The site to be bound on tubulin-specific chaperone A from Paramecium mixes two kinds of chemistry. Hydrophobic side chains on two helices and the loop between them lie among acidic and amide groups, so a binder must cover nonpolar surface without stranding polar groups that would otherwise be in water.

The target sequence is: MAEAPLEKKIKVLMAASKRIQKEYLAYKNEIQLFENAIQGIEDNEENALKLKKQNELLVESKSMLPNTFQRLEEINQKLIDQVVELGMMNEELTEQAQQCIDQTQLFLNQINPAMI

The starting design, a 68-residue helical minibinder, is: MSEEERIIRRLIEKYGFDPEELRDFIEEVKRRGKSEEFYKALQNPTPSQLRNLSRAAKILARARARRQ

Predicted complex (target, then binder):
């Protein structure tokens, strides 16, 4: 039996939110690893190139955080819109989507307090 | 008083909907062209439909408050 397009869209958006949150956390962990590695490298002429390369990787990883934050915001906005469109249909899915929307908003607030 | 007004009053008085949240949601339903379908469903609403409506209206209200 085919799932309604709106219900499928909502499920895809919920899955996307979870995936993007994992991506954000992975970048945060990667950043910590690069910072730790840089701290362990003596700042001298012999290590100058190694430090430069590690700092370039660190900057690249940090640059992914704003993009990932924006993608998560957009997904959550779309999820809200689709749940409003779903209206009075499918109580179980609506409840699941509400939980996802609320959890996603808490995540967004935690990673960017200026959004409050 | 219109049938739509009777339905809105019943939602507020009997089922305890917040008037401002309900008004905002109804305006959005109208913007989407779904008013006739909406009011027809609410002539004899099930408990599940009322819970969904309350949930959807709160989701919309919270989203609008965040953007202001």
């Amino acid at each position: 039996m085919a799932e309604a397009p709106l219900e499928k869209k909502i499920k895809v958006l919920m899955a996307a939110s979870k995936r993007i949150q994992k991506e954000y956390l992975a970048y945060k962990n990667e950043i910590q690893l690069f910072e730790n590695a840089i701290q362990g490298i003596e700042d001298n002429e012999e290590n100058a190139l190694k430090l430069k390369k590690q700092n370039e990787l660190l900057v690249e990883s940090k640059s992914m955080l704003p993009n990932t934050f924006q993608r998560l915001e957009e997904i959550n906005q779309k999820l809200i819109d689709q749940v409003v469109e779903l209206g009075m249909m499918n109580e179980e899915l609506t409840e699941q989507a509400q939980q996802c929307i609320d959890q996603t908003q808490l995540f967004l607030n935690q990673i960017n307090p200026a959004m409050i | 008083m219109s049938e739509e007004e009777r339905i809105i009053r019943r939602l507020i008085e009997k089922y305890g909907f917040d008037p401002e949240e309900l008004r905002d949601f109804i305006e959005e339903v109208k913007r989407r062209g779904k008013s006739e379908e909406f009011y027809k469903a609410l002539q004899n609403p099930t408990p599940s439909q009322l819970r969904n409506l309350s949930r959807a209206a709160k989701i919309l209200a919270r989203a609008r408050a965040r953007r202001q």

All structures and binding outcomes here are predictions from a modelled interface, not measurements. Each mutant is made from the best design so far and compared with it. Substitutions are always in the binder.

## Mutant 1: P19E

Pro19, in the binder's second helix, has no steady contact with the target. Replacing it with glutamate is predicted to leave binding about the same. Glu19 also stays clear of the target, which probably explains the tolerance. The substitution is not kept.

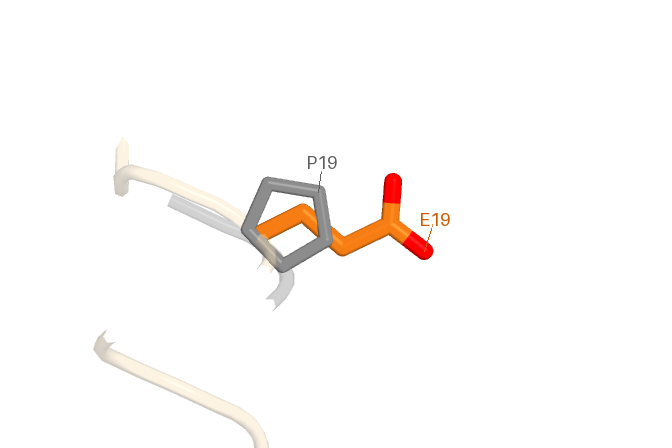
P19E, with no target residue near enough to draw; close-ups show the old side chain in gray, the new in orange and target residues in blue. Here and below, any dashes link polar atoms that lie close in one sampled model; some don't hold up in repeat predictions, and the text doesn't count them.

## Mutant 2: E28S

Glu28, in helix 2, lies near the like charge of the target's Asp81. With serine here, the binder is predicted to bind far less strongly. Ser28 only grazes the target's Val84, and binder Arg32 loses its bonds to Asp81 and Glu85. Glu28 may help to position Arg32, but the contacts alone do not establish the cause.

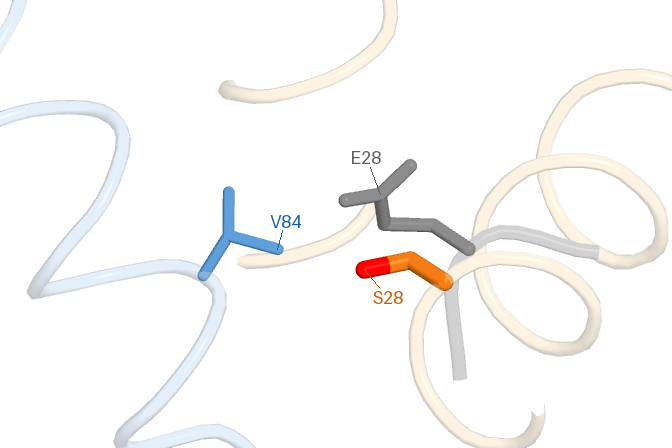
E28S beside the target's Val84.

## Mutant 3: R55Q and R66Y

In helix 4, Arg55 lies across the target's Thr94, Glu95 and Gln98 and hydrogen-bonds to Gln98, while Arg66 hydrogen-bonds to the target's Gln105. The predicted consequence of R55Q with R66Y is greatly weakened binding. No reliable bound arrangement emerges. Losing positive charge beside an acidic surface is a plausible cause, though either substitution could be responsible.

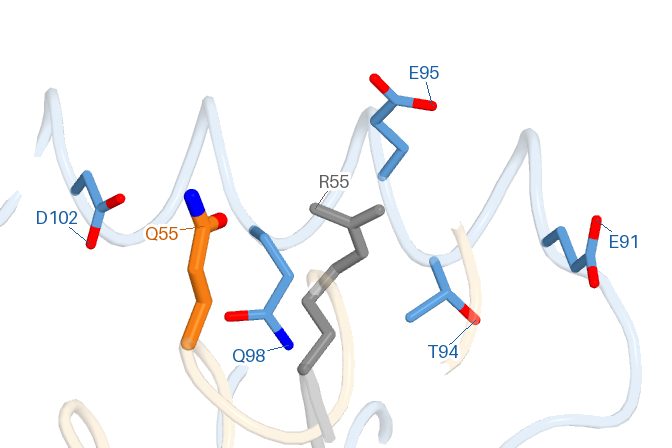
R55Q with the target's Glu91, Thr94, Glu95, Gln98 and Asp102.

## Mutant 4: R51Q and R67A

Arg51 forms a salt bridge with the target's Glu91, and Arg67, farther along helix 4, rests against the target's Gln77. Together, R51Q and R67A hurt predicted binding severely. The binder cannot be placed with confidence. Glutamine cannot reproduce the charge pairing and alanine has little reach, but their effects are not separable.

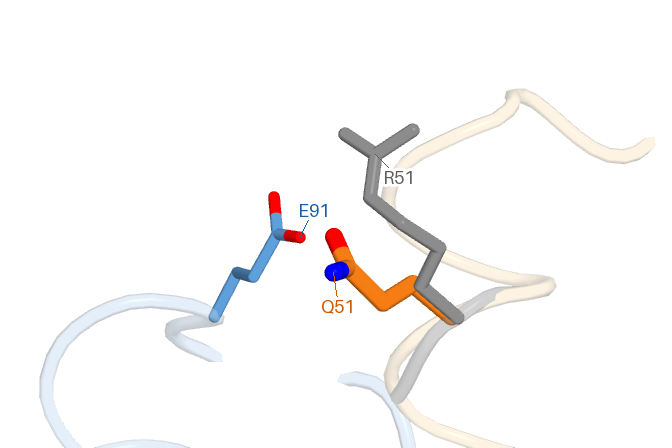
R51Q near the target's Glu91, with the mutant laid onto the earlier design's pose.

## Mutant 5: R32Y

Arg32, in helix 2, forms salt bridges with the target's Asp81 and Glu85, hydrogen-bonds to the Asp81 backbone and contacts Val84. With tyrosine instead, the binder is expected to bind about as strongly. Tyr32 leans on Glu85, and binder Lys34 loses its salt bridge to that residue. New packing by binder Phe25, Glu28 and Ala41, on the target's Gly87, Val84 and Met88 respectively, may compensate. The starting design is retained.

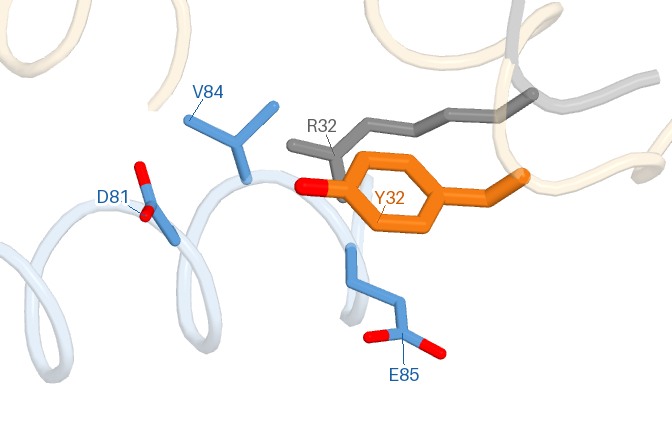
R32Y with the target's Asp81, Val84 and Glu85.

## Mutant 6: R55Y

This mutant changes only Arg55, which spans the target's Thr94, Glu95 and Gln98. The computed consequence of R55Y is much weaker binding. The complex has no dependable geometry, suggesting that a rigid, neutral ring is a poor stand-in for a flexible cation on this polar stretch.

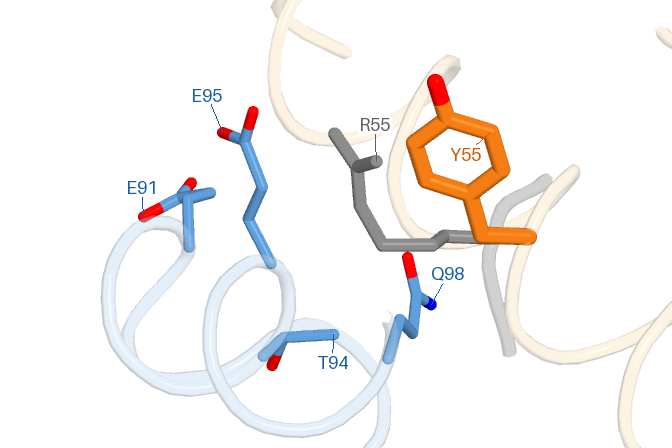
R55Y with the target's Glu91, Thr94, Glu95 and Gln98.

## Mutant 7: R55K and R66K

Lysines replace the arginines that hydrogen-bond to the target's Gln98 and Gln105. The pair is predicted to harm binding greatly. The binding mode is uncertain even though charge is conserved. At one or both positions, arginine's longer reach and flat, hydrogen-bonding guanidinium group probably matter.

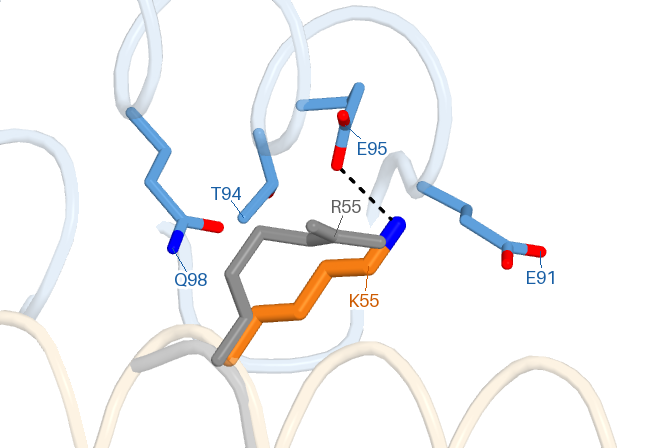
R55K with the target's Glu91, Thr94, Glu95 and Gln98.

## Mutant 8: F25Y and V29I

In helix 2, Phe25 rests on the target's Val84, and Val29 makes no lasting contact. With F25Y and V29I, the binder is predicted to bind more strongly. Tyr25 keeps the packing and adds a hydrogen bond to the Val84 backbone, while Ile29 just reaches Val84. Fuller coverage of this valine may help, although neither substitution can be credited alone. Both are carried forward in the new best design so far.

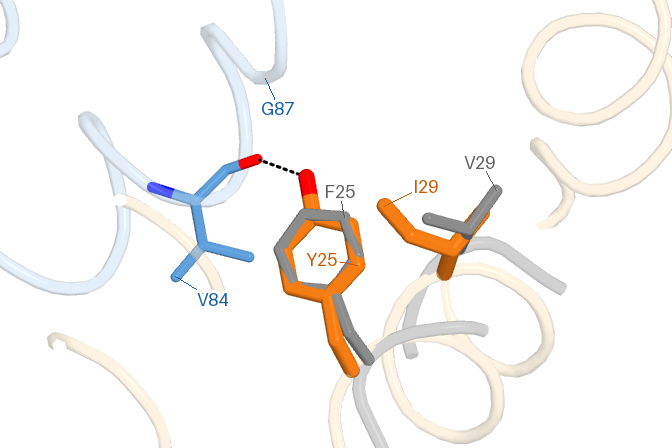
F25Y and V29I with the target's Val84 and Gly87.

## Mutant 9: R32I and R51H

Arg32 pairs with the target's Asp81 and Glu85, and Arg51 with its Glu91. The predicted consequence of R32I with R51H is sharply weakened binding. Ile32 merely rests against Glu85, and His51 hardly reaches Glu91. Since tyrosine is tolerated at position 32, suspicion falls on the lost Arg51 salt bridge, but isoleucine may also fit less well than tyrosine.

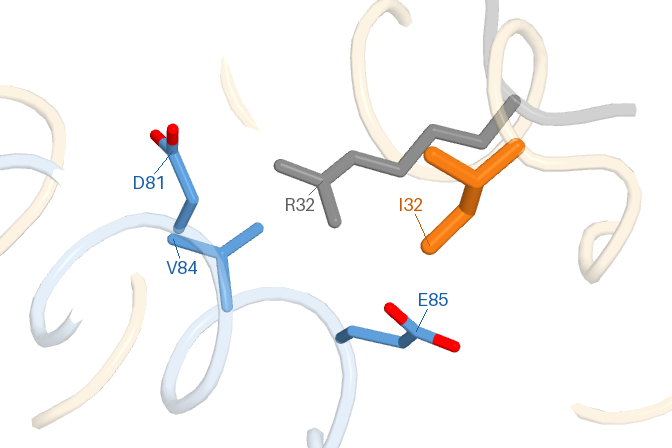
R32I with the target's Asp81, Val84 and Glu85.

## Mutant 10: F38V and R51Q

Phe38, in helix 3, covers the target's loop residue Met88, and Arg51 pairs with Glu91. F38V with R51Q is very damaging to modelled binding. No trustworthy complex is obtained. Valine may leave Met88 poorly covered, and Arg51 has so far been replaced only in mutants that fare badly, though never on its own.

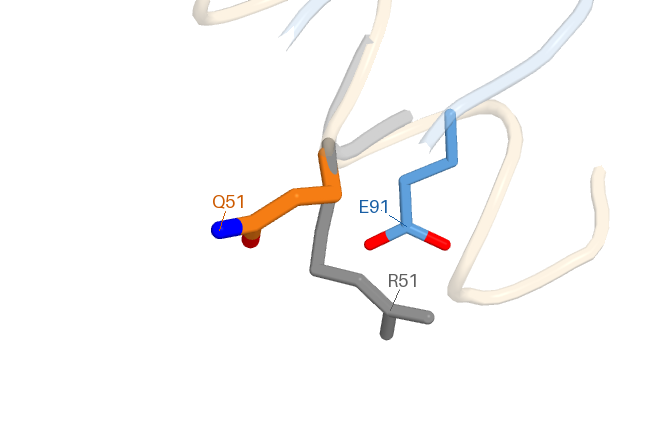
R51Q beside the target's Glu91.

## Mutant 11: Y25R and R66Y

Tyr25 contacts the target's Val84 and its backbone, while Arg66 bonds to the target's Gln105. Given Y25R and R66Y, the binder is expected to bind far less strongly. Its placement is unresolved. A charge beside a nonpolar valine could be costly, as could the loss of Arg66.

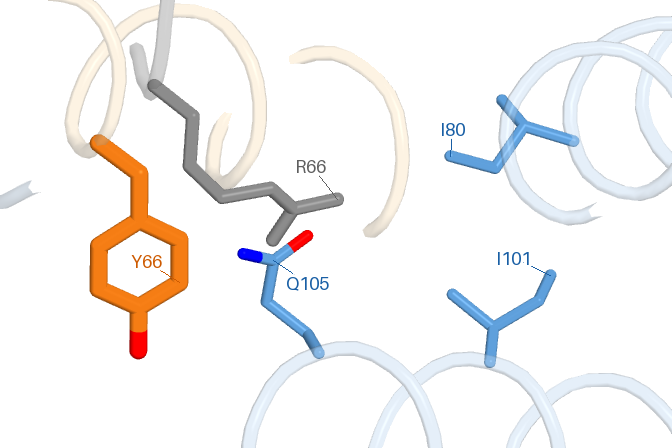
R66Y with the target's Ile80, Ile101 and Gln105, the mutant laid onto the earlier design's pose.

## Mutant 12: R55P

In the best design so far, Arg55 adds a salt bridge with the target's Glu95 to its Thr94 and Gln98 contacts. The computed consequence of R55P is a large loss of binding. No well-defined complex forms in the model. Proline cannot supply these polar interactions and, lacking a backbone NH, probably disturbs helix 4.

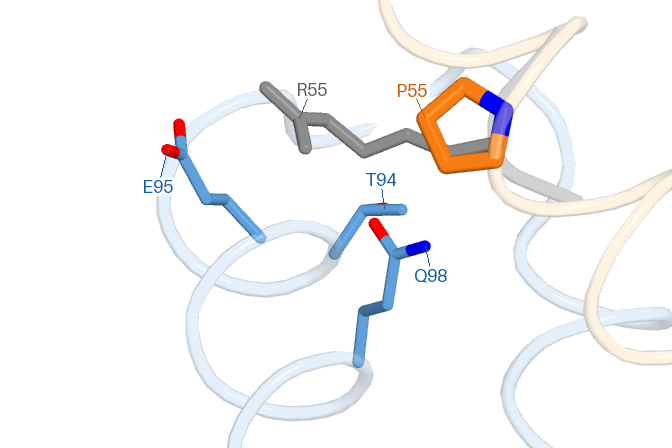
R55P with the target's Thr94, Glu95 and Gln98.

## Mutant 13: K34G and R55N

Lys34, in helix 3, bonds to the side chain and backbone of the target's Glu85, and Arg55 spans Thr94, Glu95 and Gln98. K34G with R55N hurts predicted binding greatly. Gly34 loses touch with the target, and Asn55 keeps only Gln98. Binder Arg51 also releases the target's Glu91, which gains contacts from binder Thr46 and Ser48. The combined loss of salt bridges probably outweighs these gains.

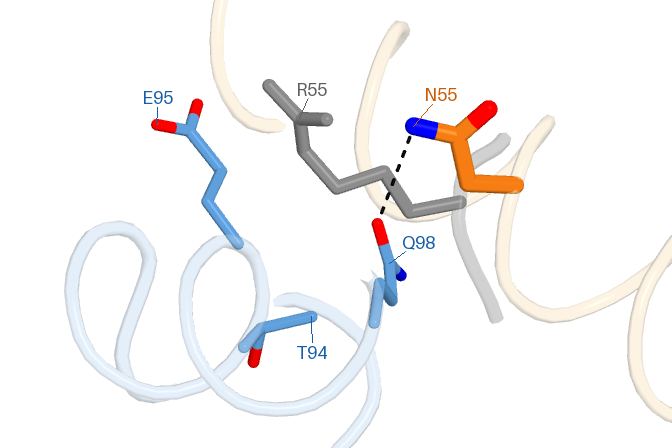
R55N with the target's Thr94, Glu95 and Gln98.

## Mutant 14: N52L

Asn52, in helix 4, hydrogen-bonds to the backbone of the target's Met88 and Met89 and contacts Glu91 and Thr94. With leucine here, the binder is predicted to bind much less strongly. Leu52 lies against Glu91, Thr94 and Glu95, with a backbone hydrogen bond to Gln98, and binder Tyr25 loses its hydrogen bond to Val84. Leucine is similar in size but has no amide, so the likely cost is the lost anchorage to the loop.

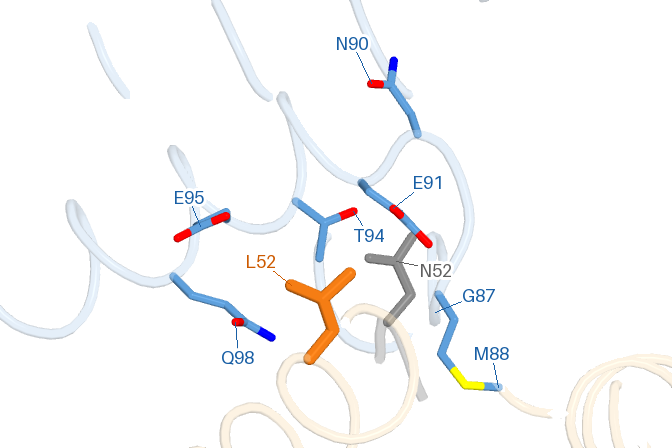
N52L with the target's Gly87, Met88, Asn90, Glu91, Thr94, Glu95 and Gln98.

## Mutant 15: F38M and A56E

Phe38 covers the target's Met88, and Ala56, in helix 4, lightly brushes its Val84 and Gly87. The predicted consequence of F38M with A56E is greatly weakened binding. The model gives no credible docked position. A carboxylate facing nonpolar surface on an acidic target is a likely liability, though losing the Phe38 ring may contribute.

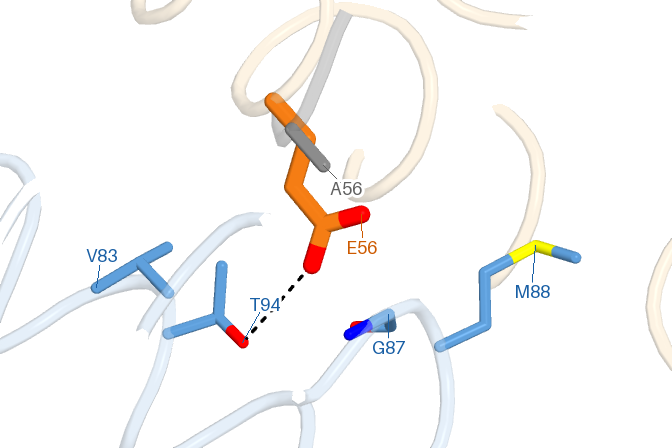
A56E with the target's Val83, Gly87, Met88 and Thr94.

## Mutant 16: A56V

Here only Ala56, in slight contact with the target's Val84 and Gly87, is changed. A56V helps predicted binding. Val56 sits firmly against Val84, probably filling space that alanine leaves open without burying a charge. The gain comes even though binder Tyr25 loses its hydrogen bond to the Val84 backbone. This mutant becomes the best design so far.

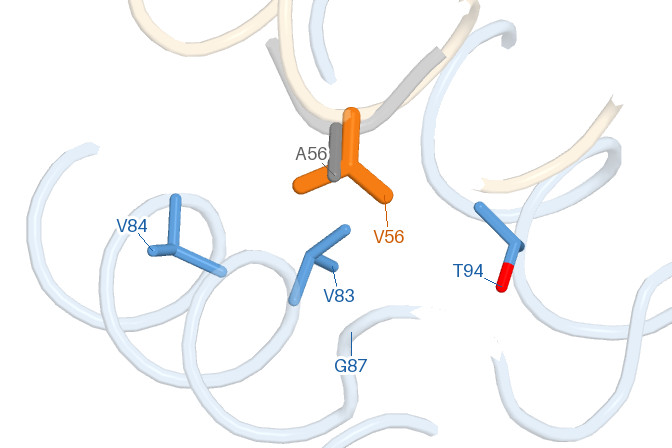
A56V with the target's Val83, Val84, Gly87 and Thr94.

## Mutant 17: L60Y

Leu60, a helical turn beyond Val56, also contacts the target's Val84. With tyrosine in its place, the binder is expected to bind about equally well. Tyr60 keeps that contact and adds none, suggesting room for a ring but no reward for it. Leu60 stays.

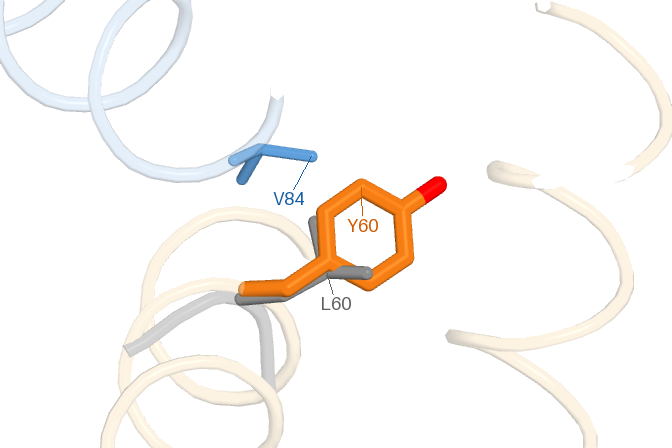
L60Y beside the target's Val84.

## Mutant 18: Y25F

Tyr25 now only skims the target's Val84 and Gly87. The computed consequence of Y25F is essentially preserved binding. Phe25 grazes Val84, and binder Val56 gains contact with the target's Val83. The hydroxyl thus appears dispensable once Val56 is present, although this does not settle its earlier role. Tyr25 is retained.

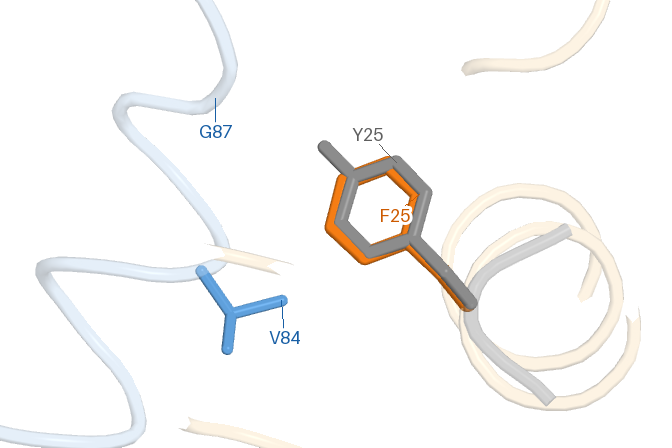
Y25F with the target's Val84 and Gly87.

## Mutant 19: S54A

Ser54, in helix 4, makes no persistent contact with the target. S54A has little effect on predicted binding. Ala54 likewise stays out of the interface, the probable reason, and is not adopted.

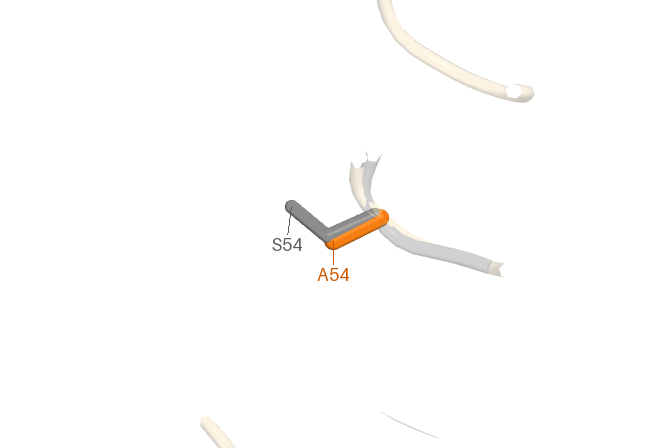
S54A, with no target residue near enough to draw.

## The final design and what the predictions favor

The best design overall is mutant 16, which carries F25Y, V29I and A56V. Its modelled interface is confident, and it is predicted to bind far better than the starting design.

Its sequence is: MSEEERIIRRLIEKYGFDPEELRDYIEEIKRRGKSEEFYKALQNPTPSQLRNLSRVAKILARARARRQ

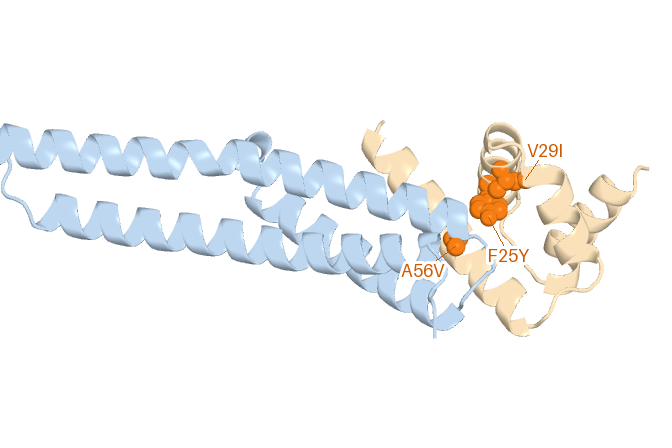
The final complex, with the target in pale blue, the binder in pale orange and side chains that differ from the start as orange spheres.

The predictions favor close nonpolar packing around the target's Val84. Valine at binder position 56 gives the clearest single gain, position 60 accepts leucine or tyrosine, and position 25 accepts phenylalanine or tyrosine alongside Ile29. Binder Phe38, Leu42 and Leu53 surround the target's Met88, while Ile59 and Ala63 cover its Ile80.

The polar surface is predicted to need specific partners, chiefly from helix 4: an amide at binder position 52 for the loop backbone, and arginine at 55 for Thr94, Glu95 and Gln98. Binder Arg51 and Arg66, facing Glu91 and Gln105, also seem worth keeping, although neither is tested alone. Binder Arg32 and Lys34 pair with the acidic patch of Asp81 and Glu85, and Arg62 with Asp102, but position 32 also tolerates tyrosine.

The predictions argue against a hydrophobe at position 52, replacing Arg55, or trimming Glu28 to serine to relieve its apparent repulsion. Less directly, they discourage charged side chains at positions 25 and 56, replacing Phe38, and treating lysine as equivalent to arginine.